Side-chain changes in a nanobody against a Cyanobium gracile anti-anti-sigma factor

The target, an anti-anti-sigma regulatory factor from Cyanobium gracile: MIHPSGILDEVSGRALLGEVCQALSAGEERVVIACEGITFMDSNGFSALVRCLKKVREAGHRLSLQSPGPQMKMVLEMTGTDKIFEVV

The starting binder, a 119-residue nanobody: QVKLEESGGGLVQAGRSLRLSCAASEHTFSNKVLGWFRQAPGKERESVAVIDSDGFPLSYADSVKGRFTISRDNAKKTLYLQMNSLKPEDTAVYYCAAVESTRDSPFSWGQGTQVTVSS

Computed backbone of the complex, before any changes:
Amino acid sequence: MIHPSGILDEVSGRALLGEVCQALSAGEERVVIACEGITFMDSNGFSALVRCLKKVREAGHRLSLQSPGPQMKMVLEMTGTDKIFEVV
Amino acid sequence: QVKLEESGGGLVQAGRSLRLSCAASEHTFSNKVLGWFRQAPGKERESVAVIDSDGFPLSYADSVKGRFTISRDNAKKTLYLQMNSLKPEDTAVYYCAAVESTRDSPFSWGQGTQVTVSS
């Protein structure tokens, strides 16, 4: 389980993608991102989250978002992308 | 500050097609998720279609699936919405948007273009 915290932006988004790739290399079939520590997601952070999803799906695996906060939920719902992310 | 300008709206008969364009600044297109939204009279603004920075569509509203196609041309810094088989229910102001996620707003918006579909 991956635990990003604070602002999900360009820098932390690249780090998150790196952690996702490491989890896939370790053979994890379901990658879980614990979102409770994310206080804000900017546009670059959202793009990085989408890249994480695409990377996990390219590997034939599943990505789950755990406990997205209110601002993150709003972005997903308003963009209609809540339909493509598995939330647990 | 992101600047977005929609064009291509108008009055059109049901069953016909219309293509909306949105011109954006270079900053708006840089690694941004973009989308088309619409607001019909007396309704809240709703997502129509959203596309990632690489040009892959991420979502479509259920009401437009199979009829509308979002695309982008990064060289021209332009976002498009191809609207086929238009219905009176598609009548709305259509807005181009960039996901900018500031402390106060998740989006930067254009001024909108009116689409009116008559039966």

The target site is mostly helical. Phe46, Val50, Met74, Val75 and Met78 offer nonpolar surface, Ser43, Ser47 and Thr79 offer hydrogen bonds, and Arg51 and Lys54 supply positive charge. All structures and binding outcomes here are computed predictions, with no measurement to confirm them.

Numbering is sequential along each chain and follows no antibody scheme. Of the nanobody's three binding loops, CDR1 initially hydrogen-bonds to target Ser43 and Ser47, CDR2 reaches from target Lys54 to Thr79, and CDR3 covers target Phe40, Phe46 and Met78. Each variant alters the current lead, the best binder so far.

Variant 1 changes aspartate 52 to serine, serine 53 to phenylalanine, aspartate 54 to asparagine and serine 101 to alanine. Its predicted affinity comes out behind the starting design's. Both aspartates formed salt bridges with target Lys54, so lost charge is a plausible cause, though the variant cannot be placed reliably.

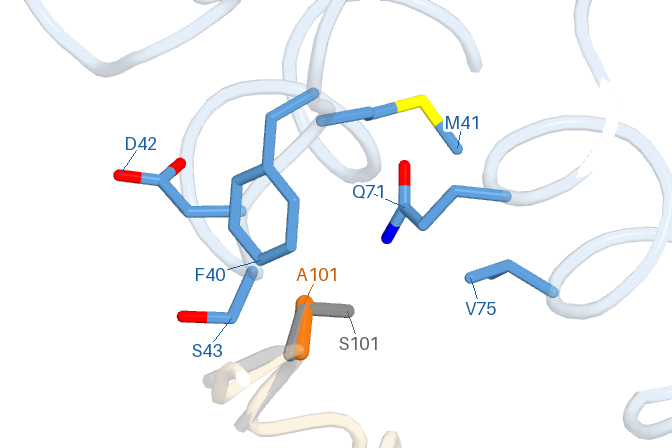
Serine 101 to alanine near target Phe40, Met41 and Asp42, with the old side chain gray, the new one orange and target residues blue. Throughout, dashed lines are the polar contacts of just the one model drawn; the text goes by what most predictions agree on, which may be fewer bonds.

Variant 2 changes aspartate 52 to asparagine, serine 53 to glycine, serine 59 to tyrosine and threonine 102 to serine. The computed verdict is unfavorable. Tyr59 lies against target Gly80, Thr81 and Ile84, but the binder shifts, losing both salt bridges and its hydrogen bonds to target Ser43, Ser47, Arg51 and Thr79. The added packing apparently cannot compensate.

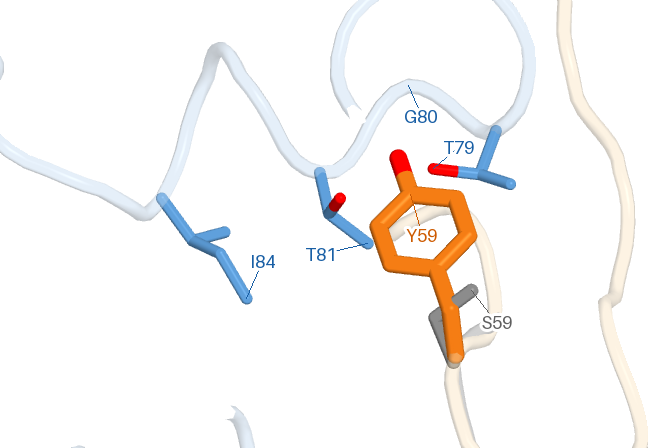
Serine 59 to tyrosine near target Gly80, Thr81 and Ile84, with the old binder laid onto the new pose.

Variant 3 changes lysine 32 to asparagine, phenylalanine 56 to tyrosine, valine 99 to tryptophan and threonine 102 to lysine. It looks like a better binder in the model. Val99 touched only target Phe46, whereas Trp99 also reaches Asp42, Ser43 and Val75. Phe56 grazed target Lys54, whereas Tyr56 rests against both Arg51 and Lys54. Positions 32 and 102 lose contact, and in the shifted pose Asp52 trades its salt bridge for a hydrogen bond to target Ser47. Broader aromatic packing may explain the gain, although no change is isolated. All four carry forward in the new lead.

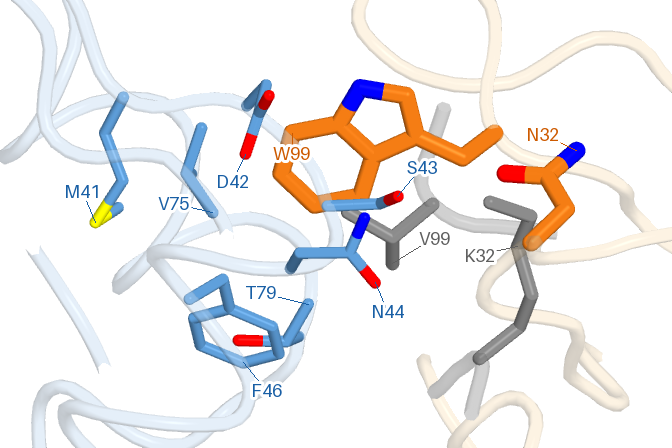
Valine 99 to tryptophan and lysine 32 to asparagine near target Asp42, Ser43, Phe46 and Val75.

Variant 4 changes proline 106 to alanine, and is predicted to destabilize binding. In the current lead, this CDR3 proline nestles against target Met74, Val75 and Met78. Alanine makes no lasting contact, and binder Trp109 also loses Met78. The nonpolar patch seems to need more than a methyl group.

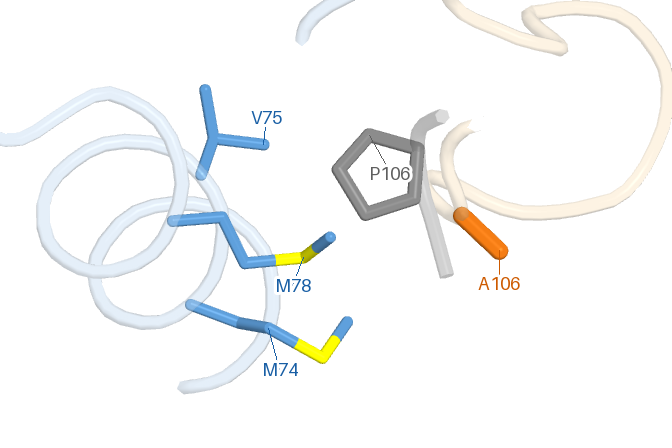
Proline 106 to alanine beside target Met74, Val75 and Met78.

If tyrosine 56 is changed to glutamine, as in variant 5, the binder is expected to bind much less strongly. The CDR2 ring lay along target Arg51 and Lys54, while glutamine only brushes Lys54. A flat aromatic face probably supports these long, charged side chains better than a flexible amide does.

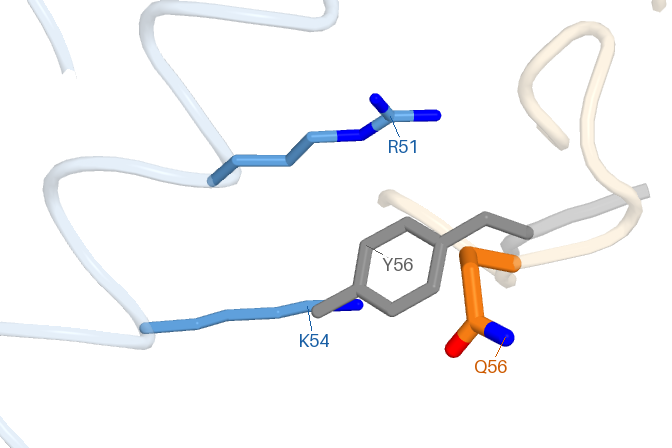
Tyrosine 56 to glutamine beside target Arg51 and Lys54.

Variant 6 changes asparagine 32 to serine, tyrosine 56 to phenylalanine, arginine 103 to tryptophan and phenylalanine 107 to leucine. Per the model, binding moves sharply downward. In the lead, Phe107 rests on target Thr79 and Arg103 skims target Phe40 and Met74. No dependable pose emerges to show which change is responsible.

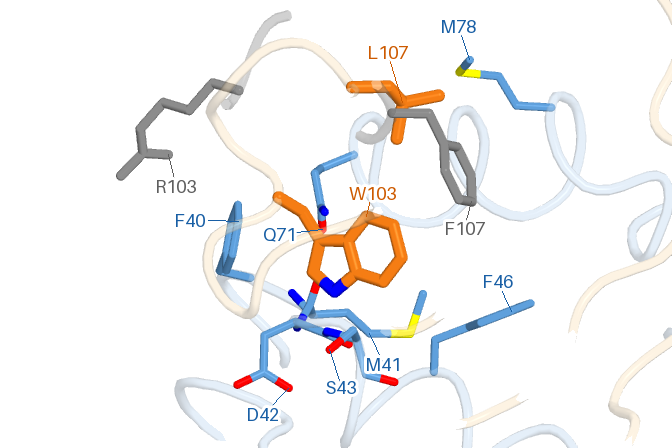
Arginine 103 to tryptophan and phenylalanine 107 to leucine, laid onto the earlier pose near target Phe40, Phe46 and Met78.

Variant 7 changes tyrosine 56 to phenylalanine, proline 57 to valine, tryptophan 99 to leucine and lysine 102 to serine. Its modelled affinity comes out behind the lead's. As the binder shifts, Phe56 loses target Arg51, Leu99 loses target Asp42, and the backbone at 57 gives up a hydrogen bond to target Lys54. These losses seem to outweigh gains that include a restored salt bridge from Asp52.

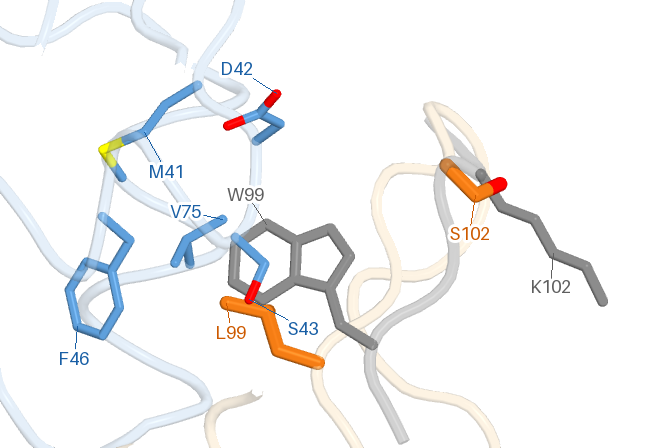
Tryptophan 99 to leucine and lysine 102 to serine near target Asp42, Ser43, Phe46 and Val75.

For variant 8, serine 59 to asparagine, the predicted verdict is favorable. The lead's serine scarcely reaches target Thr79 and Thr81. Asparagine hydrogen-bonds to the Thr79 backbone and sits against Thr81, suggesting that its longer side chain spans the gap. Binder Pro57 loses its backbone bond to target Lys54. This variant becomes the current lead.

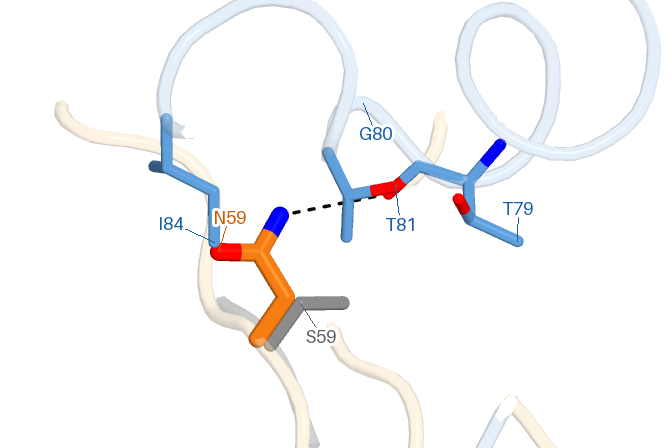
Serine 59 to asparagine beside target Thr79, Gly80 and Thr81.

Variant 9 changes asparagine 31 to histidine, valine 33 to glutamine, tyrosine 56 to tryptophan and asparagine 59 to tyrosine. It looks like a far worse binder in the model. All four side chains grow, including those facing target Ser43, Arg51 and Thr79. Crowding is possible, but there is no trustworthy structure to check.

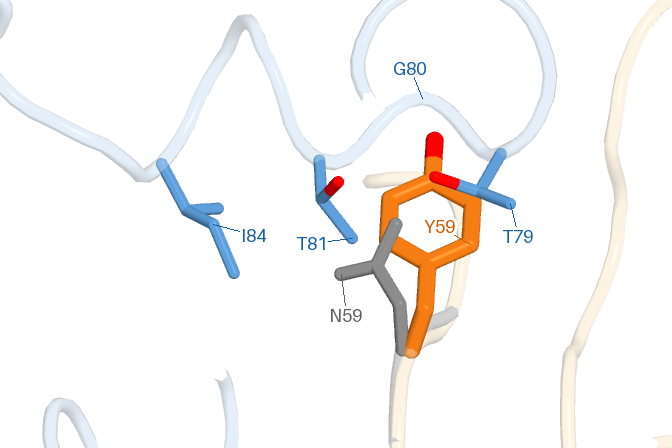
Asparagine 59 to tyrosine, laid onto the earlier pose near target Thr79, Thr81 and Ile84.

Variant 10 changes asparagine 31 to leucine, tyrosine 56 to serine, serine 101 to tyrosine and proline 106 to leucine. The set is computed to be strongly destabilizing for binding. Tyr101 and Leu106 keep their predecessors' partners, but Ser56 loses target Arg51 and Lys54, and Asn32 loses the hydrogen bond it makes to target Ser43 in the current lead. Variant 5 makes the missing ring a likely contributor.

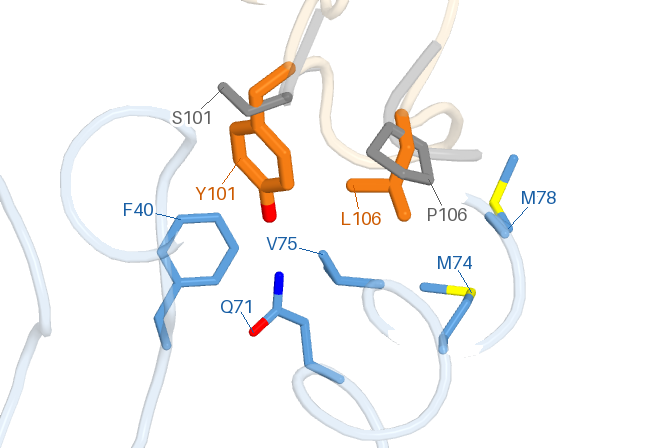
Proline 106 to leucine and serine 101 to tyrosine near target Phe40, Met74, Val75 and Met78.

Variant 11 changes asparagine 32 to lysine, aspartate 52 to glutamate, tyrosine 56 to phenylalanine and phenylalanine 107 to tyrosine. So altered, the binder is expected to bind far less strongly. The lead's Asp52 hydrogen-bonds to target Ser47 and pairs with target Arg51. Glutamate keeps the charge but may be too long, though four changes and an uncertain pose leave the cause open.

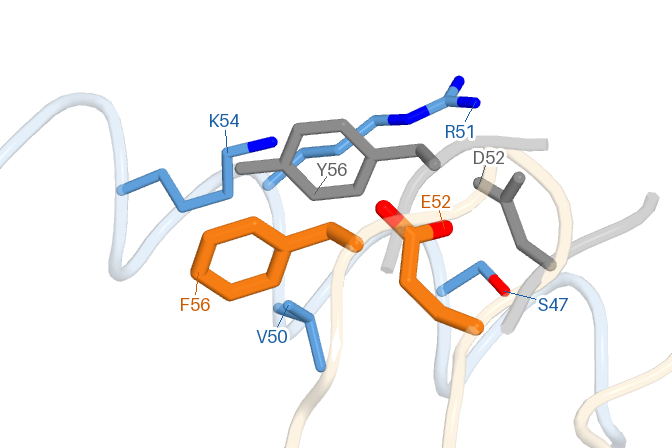
Aspartate 52 to glutamate and tyrosine 56 to phenylalanine near target Ser47, Arg51 and Lys54.

Variant 12 changes aspartate 52 to asparagine, tyrosine 56 to phenylalanine, leucine 58 to lysine and serine 101 to glycine. Modelled binding falls steeply. Leu58 covered target Phe46, Ser47 and Val50, a largely nonpolar surface where a charge would probably be costly, and Asn52 cannot form a salt bridge. No reliable pose is available to confirm either idea.

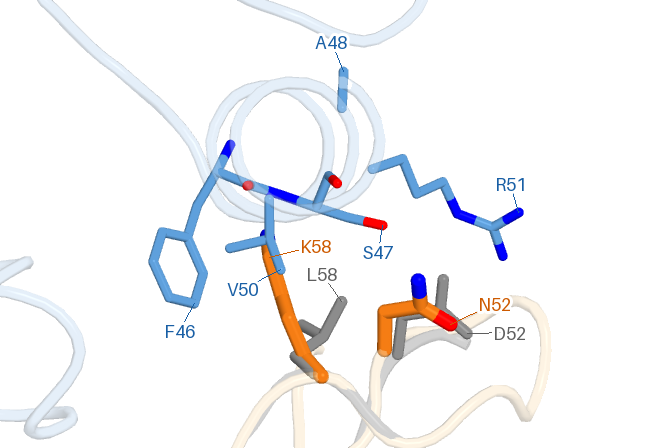
Aspartate 52 to asparagine and leucine 58 to lysine, laid onto the earlier pose near target Phe46, Val50 and Arg51.

Variant 13 changes serine 53 to alanine, tyrosine 56 to tryptophan, serine 101 to arginine and serine 105 to aspartate. Its predicted affinity comes out far behind the lead's. Trp56 keeps target Lys54 but exchanges Arg51 for target Val50, and Arg101 leaves target Phe40. The binder shifts and loses hydrogen bonds to target Ser43 and Thr79, perhaps to accommodate the added bulk.

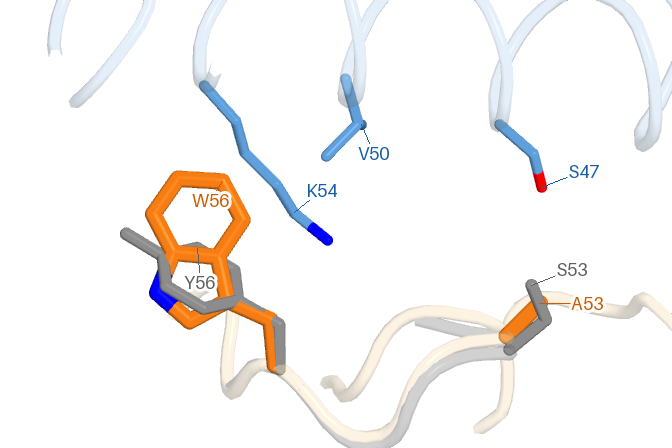
Tyrosine 56 to tryptophan and serine 53 to alanine near target Ser47, Val50 and Lys54, with the old binder laid onto the new pose.

Variant 14 changes proline 106 to alanine, now with Asn59 present. The computed verdict is strongly unfavorable. Packing against target Met74, Val75 and Met78 again disappears, and binder Asn32 and Asn59 lose their hydrogen bonds. Contact at this patch may therefore help seat the other loops.

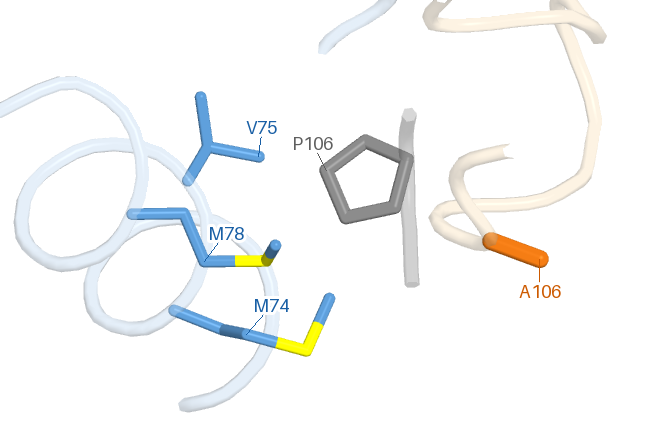
Proline 106 to alanine beside target Met74, Val75 and Met78.

Variant 15, aspartate 52 to glycine, looks like a worse binder in the model. Aspartate supplied a hydrogen bond to target Ser47 and a salt bridge to target Arg51, while glycine merely grazes Ser47. This single change suggests that the carboxylate contributes directly.

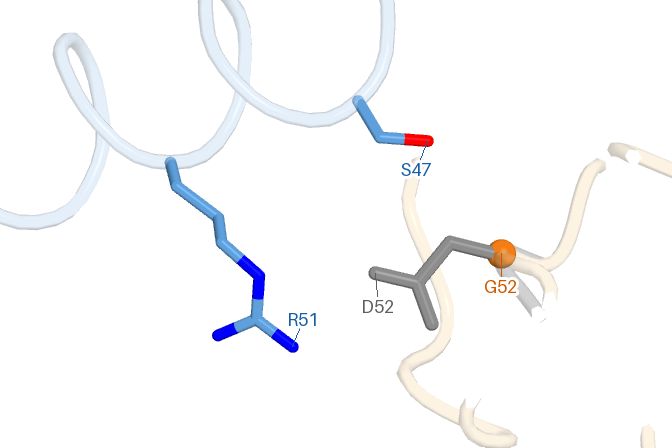
Aspartate 52 to glycine beside target Ser47 and Arg51.

Variant 16 changes asparagine 32 to histidine, valine 33 to isoleucine, tyrosine 56 to lysine and serine 101 to threonine. The prediction is a large destabilization of binding. Lysine replaces the ring beside target Arg51 and Lys54, so charge repulsion is plausible, but the new contacts cannot be established.

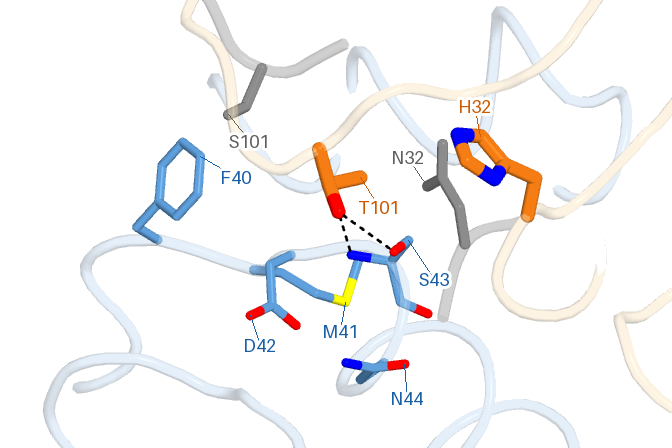
Serine 101 to threonine and asparagine 32 to histidine near target Phe40, Asp42 and Ser43.

If asparagine 32 is changed to aspartate, as in variant 17, the binder is expected to bind about as strongly. The CDR1 hydrogen bond to target Ser43 fades to a light touch, which suggests that it contributes little. The lead keeps Asn32.

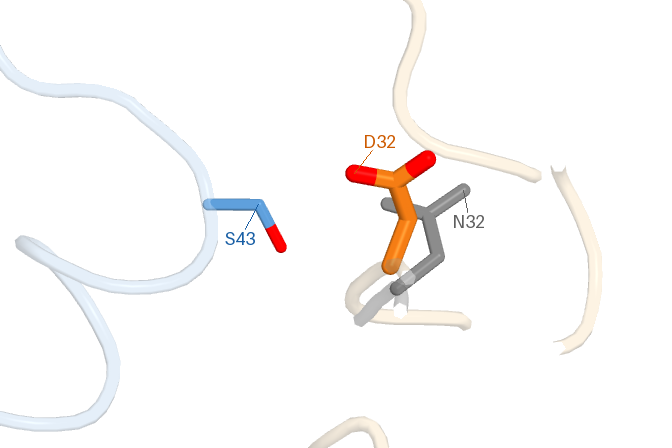
Asparagine 32 to aspartate beside target Ser43.

Variant 18 changes aspartate 52 to glutamate, tyrosine 56 to glycine, leucine 58 to phenylalanine and phenylalanine 107 to leucine. Per the model, binding moves far downward. All four original residues touch the target, and no convincing pose survives. Losing the ring against target Arg51 and Lys54 probably contributes.

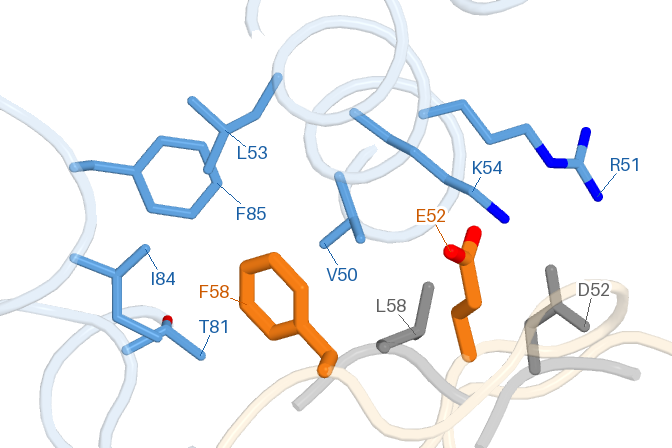
Leucine 58 to phenylalanine and aspartate 52 to glutamate near target Val50, Arg51, Lys54 and Ile84.

Variant 19 changes valine 50 to methionine, tryptophan 99 to tyrosine, aspartate 104 to isoleucine and phenylalanine 107 to leucine. Its computed affinity comes out far behind the lead's. Tyr99 keeps tryptophan's partners and adds a hydrogen bond to the target Met41 backbone, while Met50 gains target Phe46. However, binder Leu107, Ser47 and Asn59 each lose an interaction with target Thr79. That looser hold may matter, though the contacts explain the size of the drop poorly.

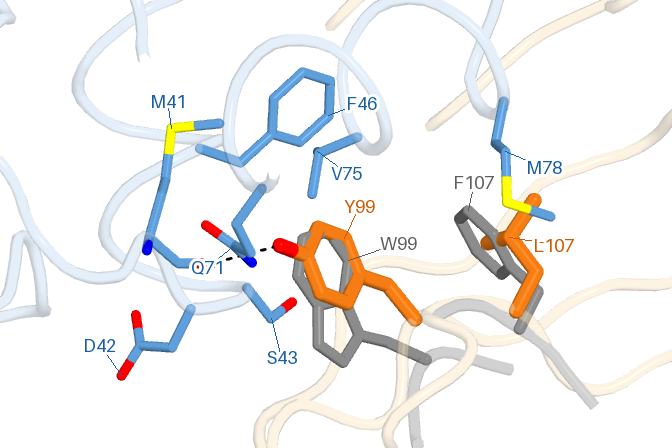
Tryptophan 99 to tyrosine and phenylalanine 107 to leucine near target Met41, Phe46, Val75 and Met78.

The best design overall is variant 8: QVKLEESGGGLVQAGRSLRLSCAASEHTFSNNVLGWFRQAPGKERESVAVIDSDGYPLNYADSVKGRFTISRDNAKKTLYLQMNSLKPEDTAVYYCAAWESKRDSPFSWGQGTQVTVSS

It carries Asn32, Tyr56, Trp99 and Lys102 from variant 3, together with Asn59. It is predicted to bind far better than the starting design, with moderate confidence in the modelled interface.

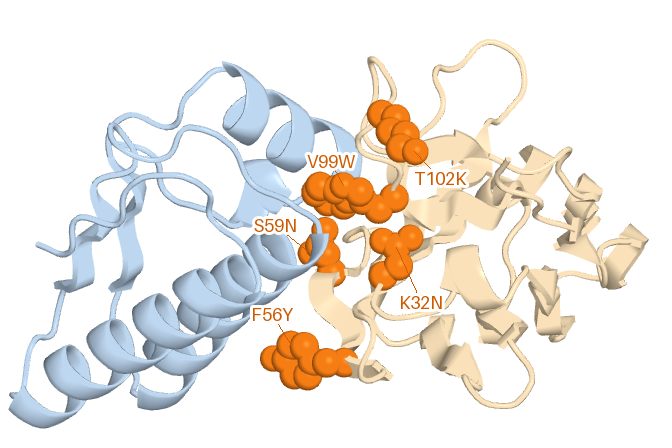
The final complex, with the target pale blue, the binder pale orange and side chains that differ from the start as orange spheres.

Near target Arg51 and Lys54, the predictions favor a binder with tyrosine at 56 and aspartates at 52 and 54, with single changes supporting the first two. Over the target's nonpolar surface they favor proline at 106 against Met74, Val75 and Met78. Tryptophan at 99 and leucine at 58 on target Phe46, and phenylalanine at 107 on target Met78 and Thr79, complete that cover, although their evidence comes only from combined changes. Position 59 favors asparagine, which can reach the target's Thr79 backbone, while position 32 accepts asparagine or aspartate.

The predictions argue against removing the ring at 56, shrinking 106 to alanine or stripping the carboxylate from 52. More tentatively, they discourage positive charge at 56 or 58, and changes that loosen the binder's hold on target Thr79.